Minibinder variants against an AIG2 family protein

The target was an AIG2 family protein from Alicyclobacillus.

Target sequence: MGHHTVFVYGTLRRGEPNRIVMEPHLVRDLGRGRIRGVLYDWGAYPAATLDEDGVIAGEWVVVTDEGLLALDELEDYPELYTRTVVSDLVRDLRGWVYCMPAERARRGGPRVSGGDWVAHVAKRRGPR

Starting binder sequence: MSEKEEVKKTTEDALKPVLEASAKNQEAAASAITALDKEFKKVAKKLKSKRAEVILSAIAKQLSPEKDLKAKADLVEETLGNIDRLVDILMAQ

Backbone model:
């Protein structure tokens, strides 16, 4: 029985639509964090790149083995997203993040200024 | 009605009875949740999307009978409050 630390930066963050997929498997919510990288806006969800210069705002969580499997299904790993281990820029934390190569992420949409998906989505209040 | 609007309406129509039933009692809520689960499976099947299946199943499980009525109502209200974004996610491939 294992636990996995995961950095979530998009639809799995607190208050976001997919959080519910992770909730039954959540062992601990470790709070806000930041990692190196860039976010791209793919419309319904973001894509993170880890090999570009920028800061991504997110949240660290600990999930069960079953939780990681549920996240892999949600993120269509390894087809849509891959995942790798990253470290927080300040906190002594490391774990998985779902990400893409930069070339691929850029093809899906524009860069998210400031690297904060939740703030970005709040600004996209449109007619629908 | 567009496919997006149809999915939104179907999803909302499945969720709203659970909110109403959760204001009454656990038996009413359980009945509404059973109906919701059936509708969610139809939506996921129509969309032919594993992502949609995972998301909708997670919502249905979190509404399970053992949660108290306030927790059920809060979850439904939160889900309805994000409905446009949820539908965009369900329909994204």
């Amino acid at each position: 029985m294992g636990h996995h630390t995961v950095f979530v930066y998009g639809t799995l963050r607190r208050g976001e639509p997919n959080r519910i997929v992770m909730e039954p498997h959540l062992v601990r919510d470790l709070g806000r964090g930041r990692i190196r990288g860039v976010l791209y806006d793919w419309g319904a969800y973001p894509a993170a790149t880890l090999d570009e210069d920028g800061v991504i705002a997110g949240e660290w969580v600990v999930v069960t083995d079953e939780g990681l499997l549920a996240l892999d299904e949600l993120e269509d790993y390894p087809e849509l997203y891959t995942r790798t281990v990253v470290s927080d820029l300040v906190r002594d934390l490391r774990g998985w993040v779902y990400c893409m190569p930069a070339e691929r992420a850029r093809r899906g949409g524009p860069r998210v200024s400031g690297g904060d998906w939740v703030a970005h989505v709040a600004k996209r209040r449109g007619p629908r | 009605m567009s496919e997006k609007e149809e999915v939104k309406k179907t999803t909302e129509d499945a969720l709203k009875p659970v909110l109403e039933a959760s204001a009454k009692n656990q038996e009413a809520a359980a009945s509404a949740i059973t109906a919701l689960d059936k509708e969610f499976k139809k939506v996921a099947k129509k969309l032919k999307s594993k992502r949609a299946e995972v998301i909708l199943s997670a919502i249905a499980k979190q509404l399970s009978p053992e949660k108290d009525l306030k927790a059920k109502a809060d979850l439904v209200e939160e889900t309805l409050g994000n409905i446009d974004r949820l539908v965009d996610i369900l329909m994204a491939q």

All structures and binding outcomes described here were predicted by computation, and none was measured.

Trial 1. N82E+R85M changed two residues on helix 4 of the starting binder. N82 had formed a hydrogen bond to the backbone of target G15, while R85 had made a salt bridge with target E16 and rested against target P17 and V121. The pair was predicted to destabilize the complex greatly and was not kept. No reliable binding pose emerged. Removing a positive charge and adding a negative one near target E16 probably turned attraction into repulsion, although the effects of the two mutations could not be separated.

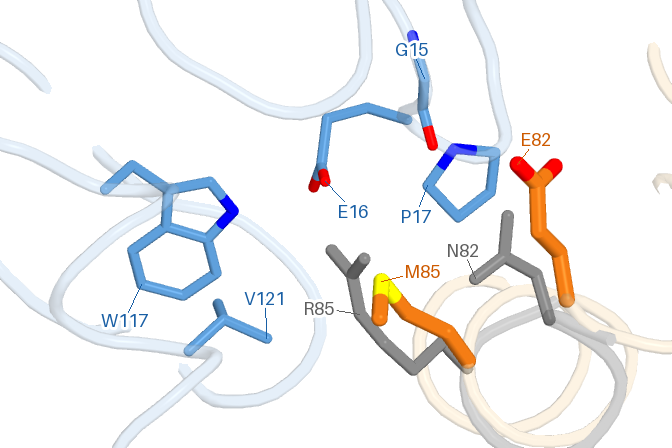
N82E+R85M superposed on the earlier design's pose beside target G15, E16, P17, W117 and V121, with old side chains in gray, new ones in orange and target residues in blue. The close-ups each come from a single predicted structure, whose polar contacts are dashed; the discussion ignores those that don't recur across predictions.

Trial 2. A92I enlarged a binder loop residue that had only grazed target A44 and Y45. A large destabilization was predicted, and the starting design remained the running best. The variant could not be placed on the target with confidence. One plausible reading is that this edge of the site had room for a methyl group but not for a branched side chain.

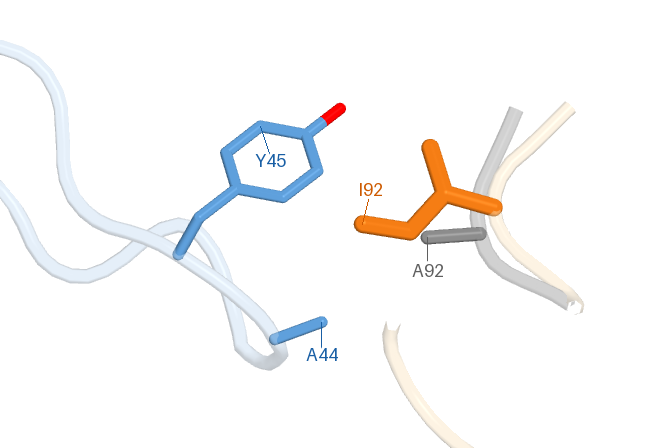
A92I overlaid on the earlier design's pose, with target A44 and Y45.

Trial 3. R85Y+A92M put an aromatic ring in place of the binder arginine that engaged target E16, P17 and V121, and lengthened the alanine lying near target A44 and Y45. The complex was predicted to be far less stable, so both mutations were dropped. The binding geometry was uncertain. Tyrosine cannot form the salt bridge, and methionine may have crowded the site, as suggested for isoleucine at position 92; either could account for the result.

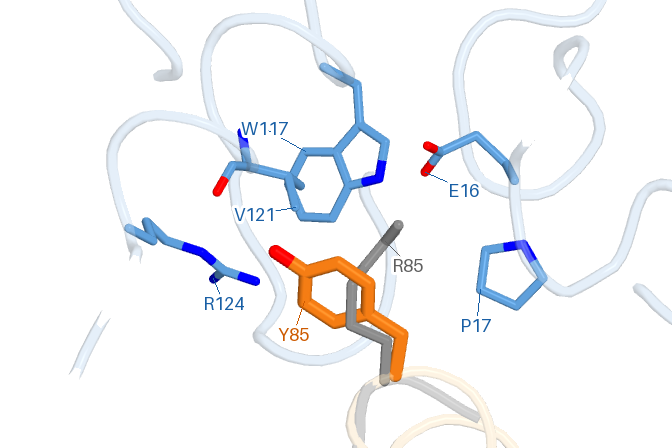
R85Y set onto the earlier design's pose, near target E16, P17, W117, V121 and R124.

Trial 4. V54I added one carbon to a residue on binder helix 3 that had leaned against target V21. This mutation was predicted to stabilize the complex substantially, and the variant became the running best. I54 retained target V21 and also reached target E73 and L74, while binder R85 picked up a contact with target R125. The longer side chain probably filled a gap between target V21 and L74, burying more nonpolar surface with little change in shape.

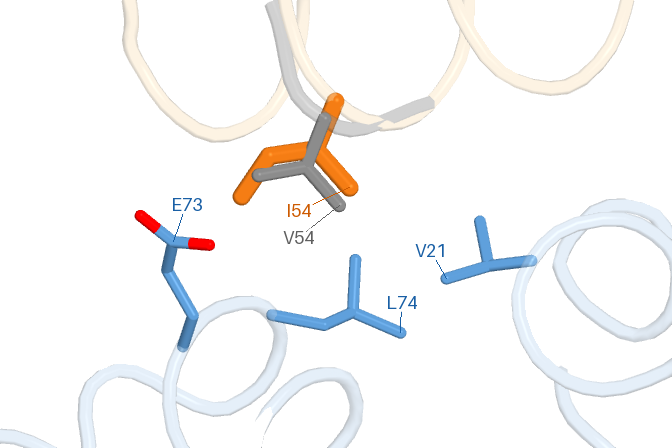
V54I with target V21, E73 and L74.

Trial 5. A71K placed a positive charge on binder helix 4, where alanine had made no persistent contact with the target. Predicted stability was essentially unchanged, and the mutation was not carried forward. K71 likewise found no lasting partner on the target, which suggests that it lay outside the binding surface.

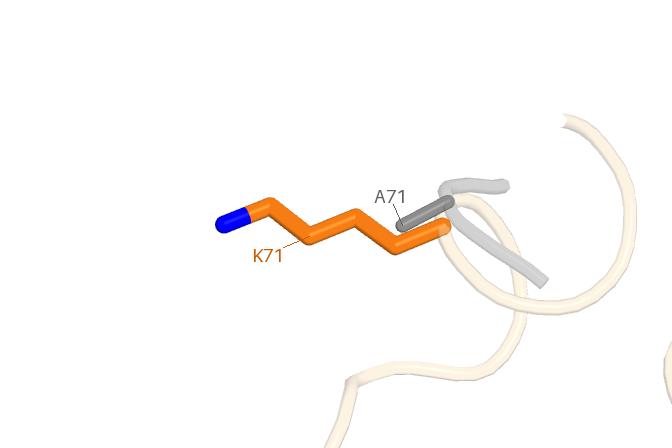
A71K, with no target residue close enough to be drawn.

Trial 6. E6K reversed a charge on binder helix 1, at a position without any sustained target contact. It was predicted to stabilize the complex and joined V54I in the running best. K6 did not engage the target either, so direct contacts did not explain the gain. A longer-range electrostatic effect or a change within the binder's own fold was possible.

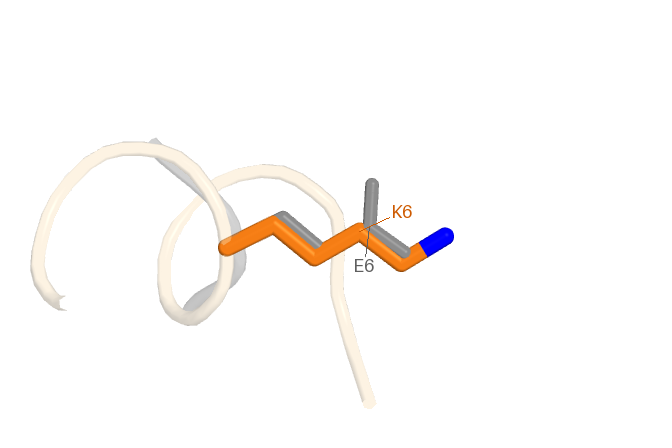
E6K, with no target residue near enough to appear.

Trial 7. Q62I+D88L replaced two polar binder residues with aliphatic ones. Q62, on helix 3, had lain against target I20, and D88, on helix 4, had just brushed target A44. Together the mutations were predicted to destabilize the complex severely, and neither was retained. With no dependable pose, the cause remained unassigned, but adding hydrophobic groups at the margins of the site was evidently not enough to improve predicted binding.

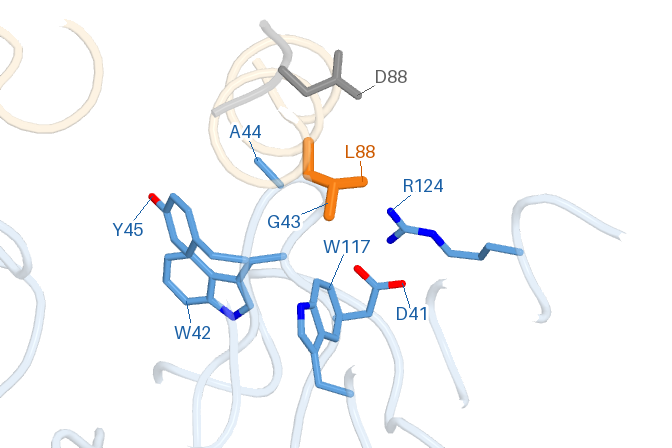
D88L superposed on the earlier design's pose, with target residues including W42, G43, A44, Y45 and R124.

Trial 8. R85M, now made alone, removed the binder charge that paired with target E16, in a side chain that also touched target P17 and V121. The prediction was a large loss of stability, which left the running best as it was. No trustworthy arrangement of the two chains was obtained. Methionine resembles the aliphatic stem of arginine but lacks its guanidinium group, so the result pointed to the salt bridge as an important contribution. The earlier variants carrying methionine or tyrosine here were consistent with that view.

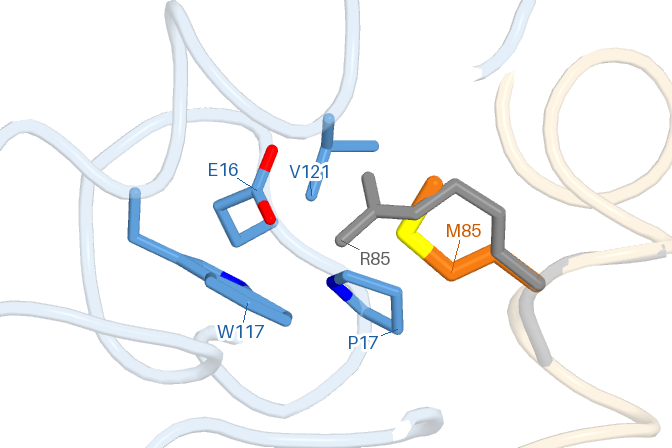
R85M overlaid on the earlier design's pose, beside target E16, P17, W117 and V121.

Trial 9. Q62G+N82L deleted the binder side chain next to target I20 and replaced the amide that was hydrogen-bonded to the backbone of target G15. This combination was predicted to be strongly destabilizing and was discarded. Its position on the target was unresolved. A leucine side chain cannot form hydrogen bonds, and glycine tends to weaken helices, so either mutation or both may have been responsible.

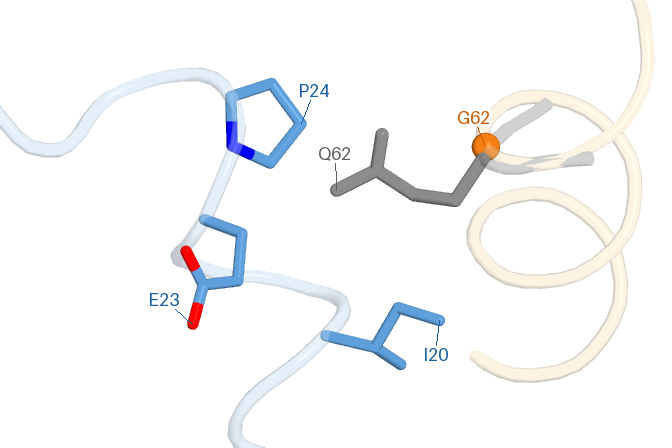
Q62G set onto the earlier design's pose, with target I20, E23 and P24.

Trial 10. I89F introduced an aromatic ring on binder helix 4, where isoleucine had nestled among target T11, P17 and A44. Predicted stability fell sharply, and I89 was kept. F89 still touched target T11 and A44 and reached target N18 and Y45, but it lost target P17; binder R51 also gained a contact with target Y45. The rigid, flat ring probably fitted this hollow less well than a branched aliphatic group, and the new contacts did not compensate.

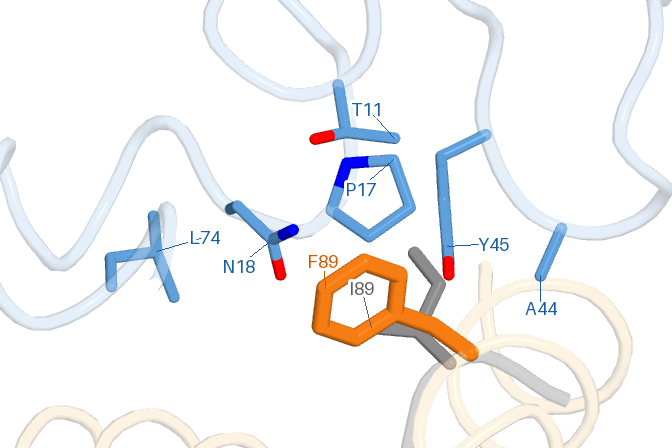
I89F among target T11, P17, N18, A44, Y45 and L74.

Trial 11. K45E+Q62M combined a charge reversal on binder helix 2, where K45 had no regular target partner, with a nonpolar replacement for the glutamine adjoining target I20. The two were predicted to destabilize the complex and were not adopted. M62 preserved the contact with target I20, and E45 remained unengaged, so the contacts offered no clear explanation. The reversal ran opposite to E6K, which might indicate a preference for a more positive binder, but its effect was not isolated.

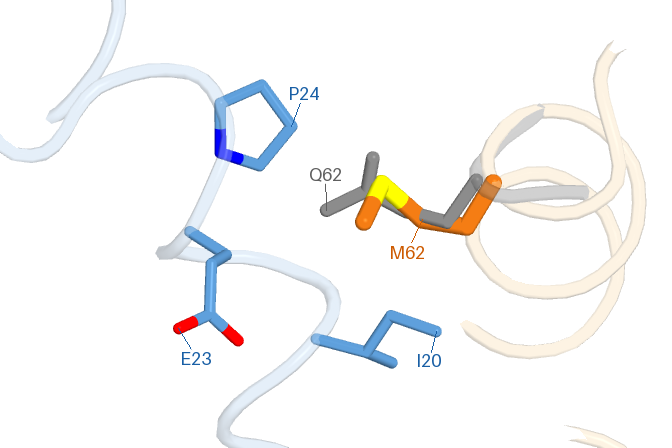
Q62M with target I20, E23 and P24.

Trial 12. K50Q neutralized a lysine on binder helix 3 that had both lain along target E73 and formed a salt bridge with it. A much less stable complex was predicted, and the lysine stayed. The variant had no well-defined binding mode. Because glutamine is still polar and fairly long, the missing positive charge was the likeliest cause.

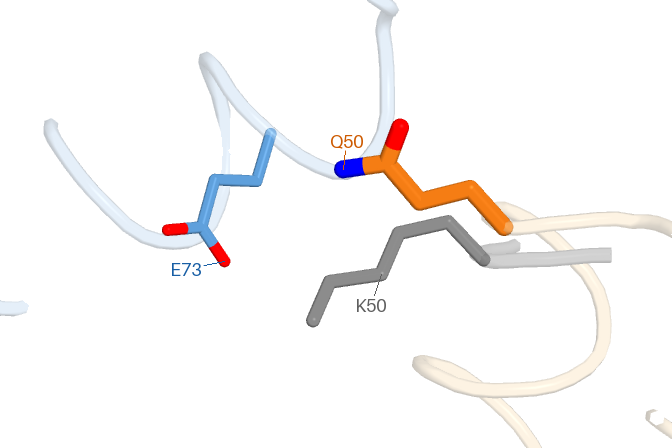
K50Q with target E73.

Trial 13. I54S+A92E put a small polar residue at the binder position spanning target V21, E73 and L74, and an acidic one at the loop position skimming target A44 and Y45. The pair was predicted to destabilize the complex by a wide margin and was set aside. New contacts could not be assigned reliably. Serine presumably gave up the nonpolar packing of I54, while glutamate added bulk where isoleucine had been poorly tolerated. The share of each was unknown.

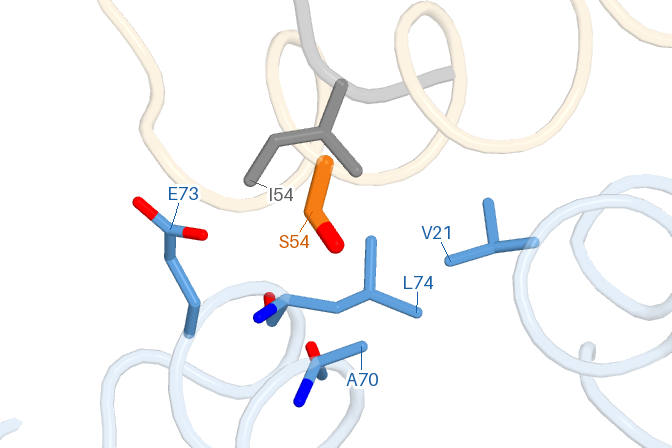
I54S superposed on the earlier design's pose, near target V21, A70, E73 and L74.

Trial 14. A58W placed the largest side chain on binder helix 3, where a methyl group had sat against target I20 and V21. A steep drop in stability was predicted, so the running best kept its alanine. The modelled placement of the variant was unreliable. The helix probably approached the target too closely here to admit an indole ring without displacing the neighbouring contacts.

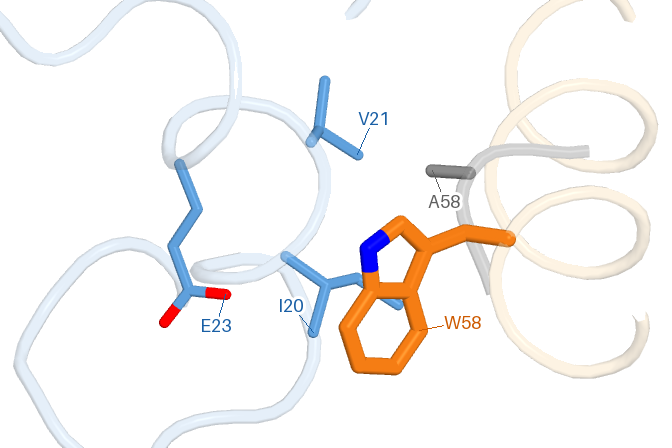
A58W with target I20, V21 and E23.

Trial 15. Q62A+L75I altered two binder residues that both bore on target I20, shortening one on helix 3 and shifting the branch point of the other on helix 4. The combination was predicted to stabilize the complex greatly, and both mutations entered the running best. A62 still met target I20, whereas I75 made only glancing contact with it. Elsewhere, binder R51 settled against target Y45 and binder N82 against target P17. Less crowding around target I20 may have let both helices seat better, and alanine also favors helix formation, but neither mutation could be credited alone.

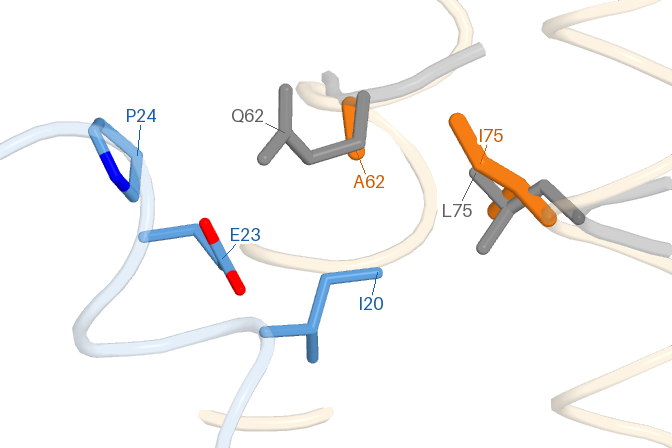
Q62A+L75I with target I20, E23 and P24.

Trial 16. A58F+G81Y added aromatic rings at two small binder residues. A58 had abutted target I20 and V21, and G81, on helix 4, had made no consistent target contact. The complex was predicted to be heavily destabilized, and the running best was unchanged. No credible pose was found. Crowding at position 58 would agree with the A58W result, although G81Y may also have contributed.

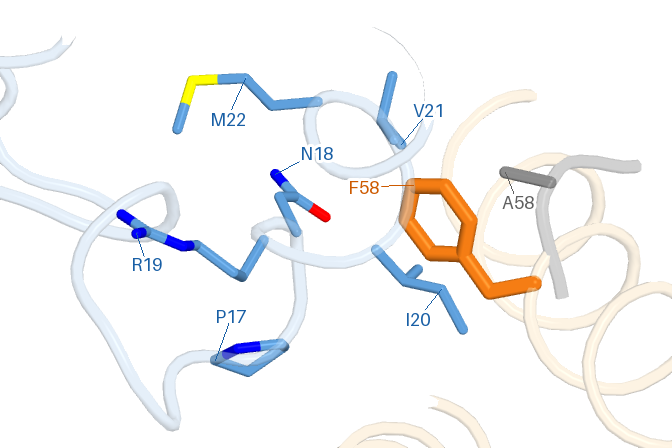
A58F overlaid on the earlier design's pose, with target P17, N18, R19, I20, V21 and M22.

The best design overall was that of trial 15, which carried E6K+V54I+Q62A+L75I. Its interface was modelled with confidence, and its complex was predicted to be far more stable than that of the starting binder.

Final binder sequence: MSEKEKVKKTTEDALKPVLEASAKNQEAAASAITALDKEFKKVAKKLKSKRAEIILSAIAKALSPEKDLKAKADIVEETLGNIDRLVDILMAQ

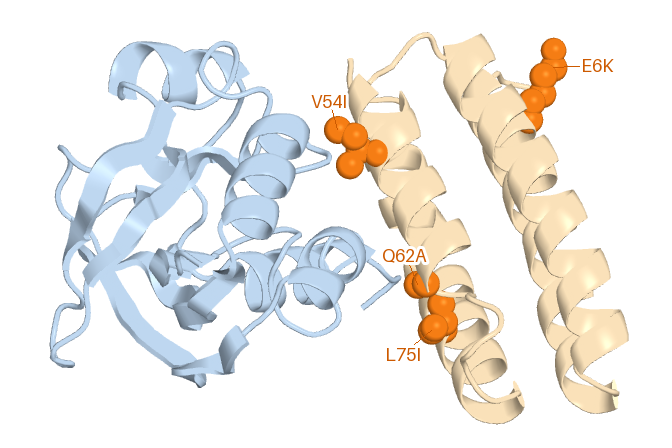
The whole final complex, with the target in pale blue, the binder in pale orange and side chains that differ from the start as orange spheres.

The predictions favored a closely fitted aliphatic surface on binder helices 3 and 4, flanked by positive charges. On helix 3, isoleucine was preferred to valine at position 54, against target V21, E73 and L74. Binder I55 covered target N18 and L74, I59 met target I20, and R51 lay on target Y45. Small residues suited the approach to target I20 and V21, with alanine at binder position 58 and, in combination with I75, at position 62. On helix 4, N82 supplied a hydrogen bond to the backbone of target G15, and I89 fitted among target T11, P17, N18 and A44.

The predictions also favored basic binder residues opposite two target glutamates: R85 in a salt bridge with E16, and K50 beside E73, although the latter pair showed only packing in the final model. Lysine at binder position 6 helped without a direct contact. The changes to avoid, on this evidence, were neutralizing binder K50 or R85, placing an aromatic ring at position 58 or 89, and enlarging A92.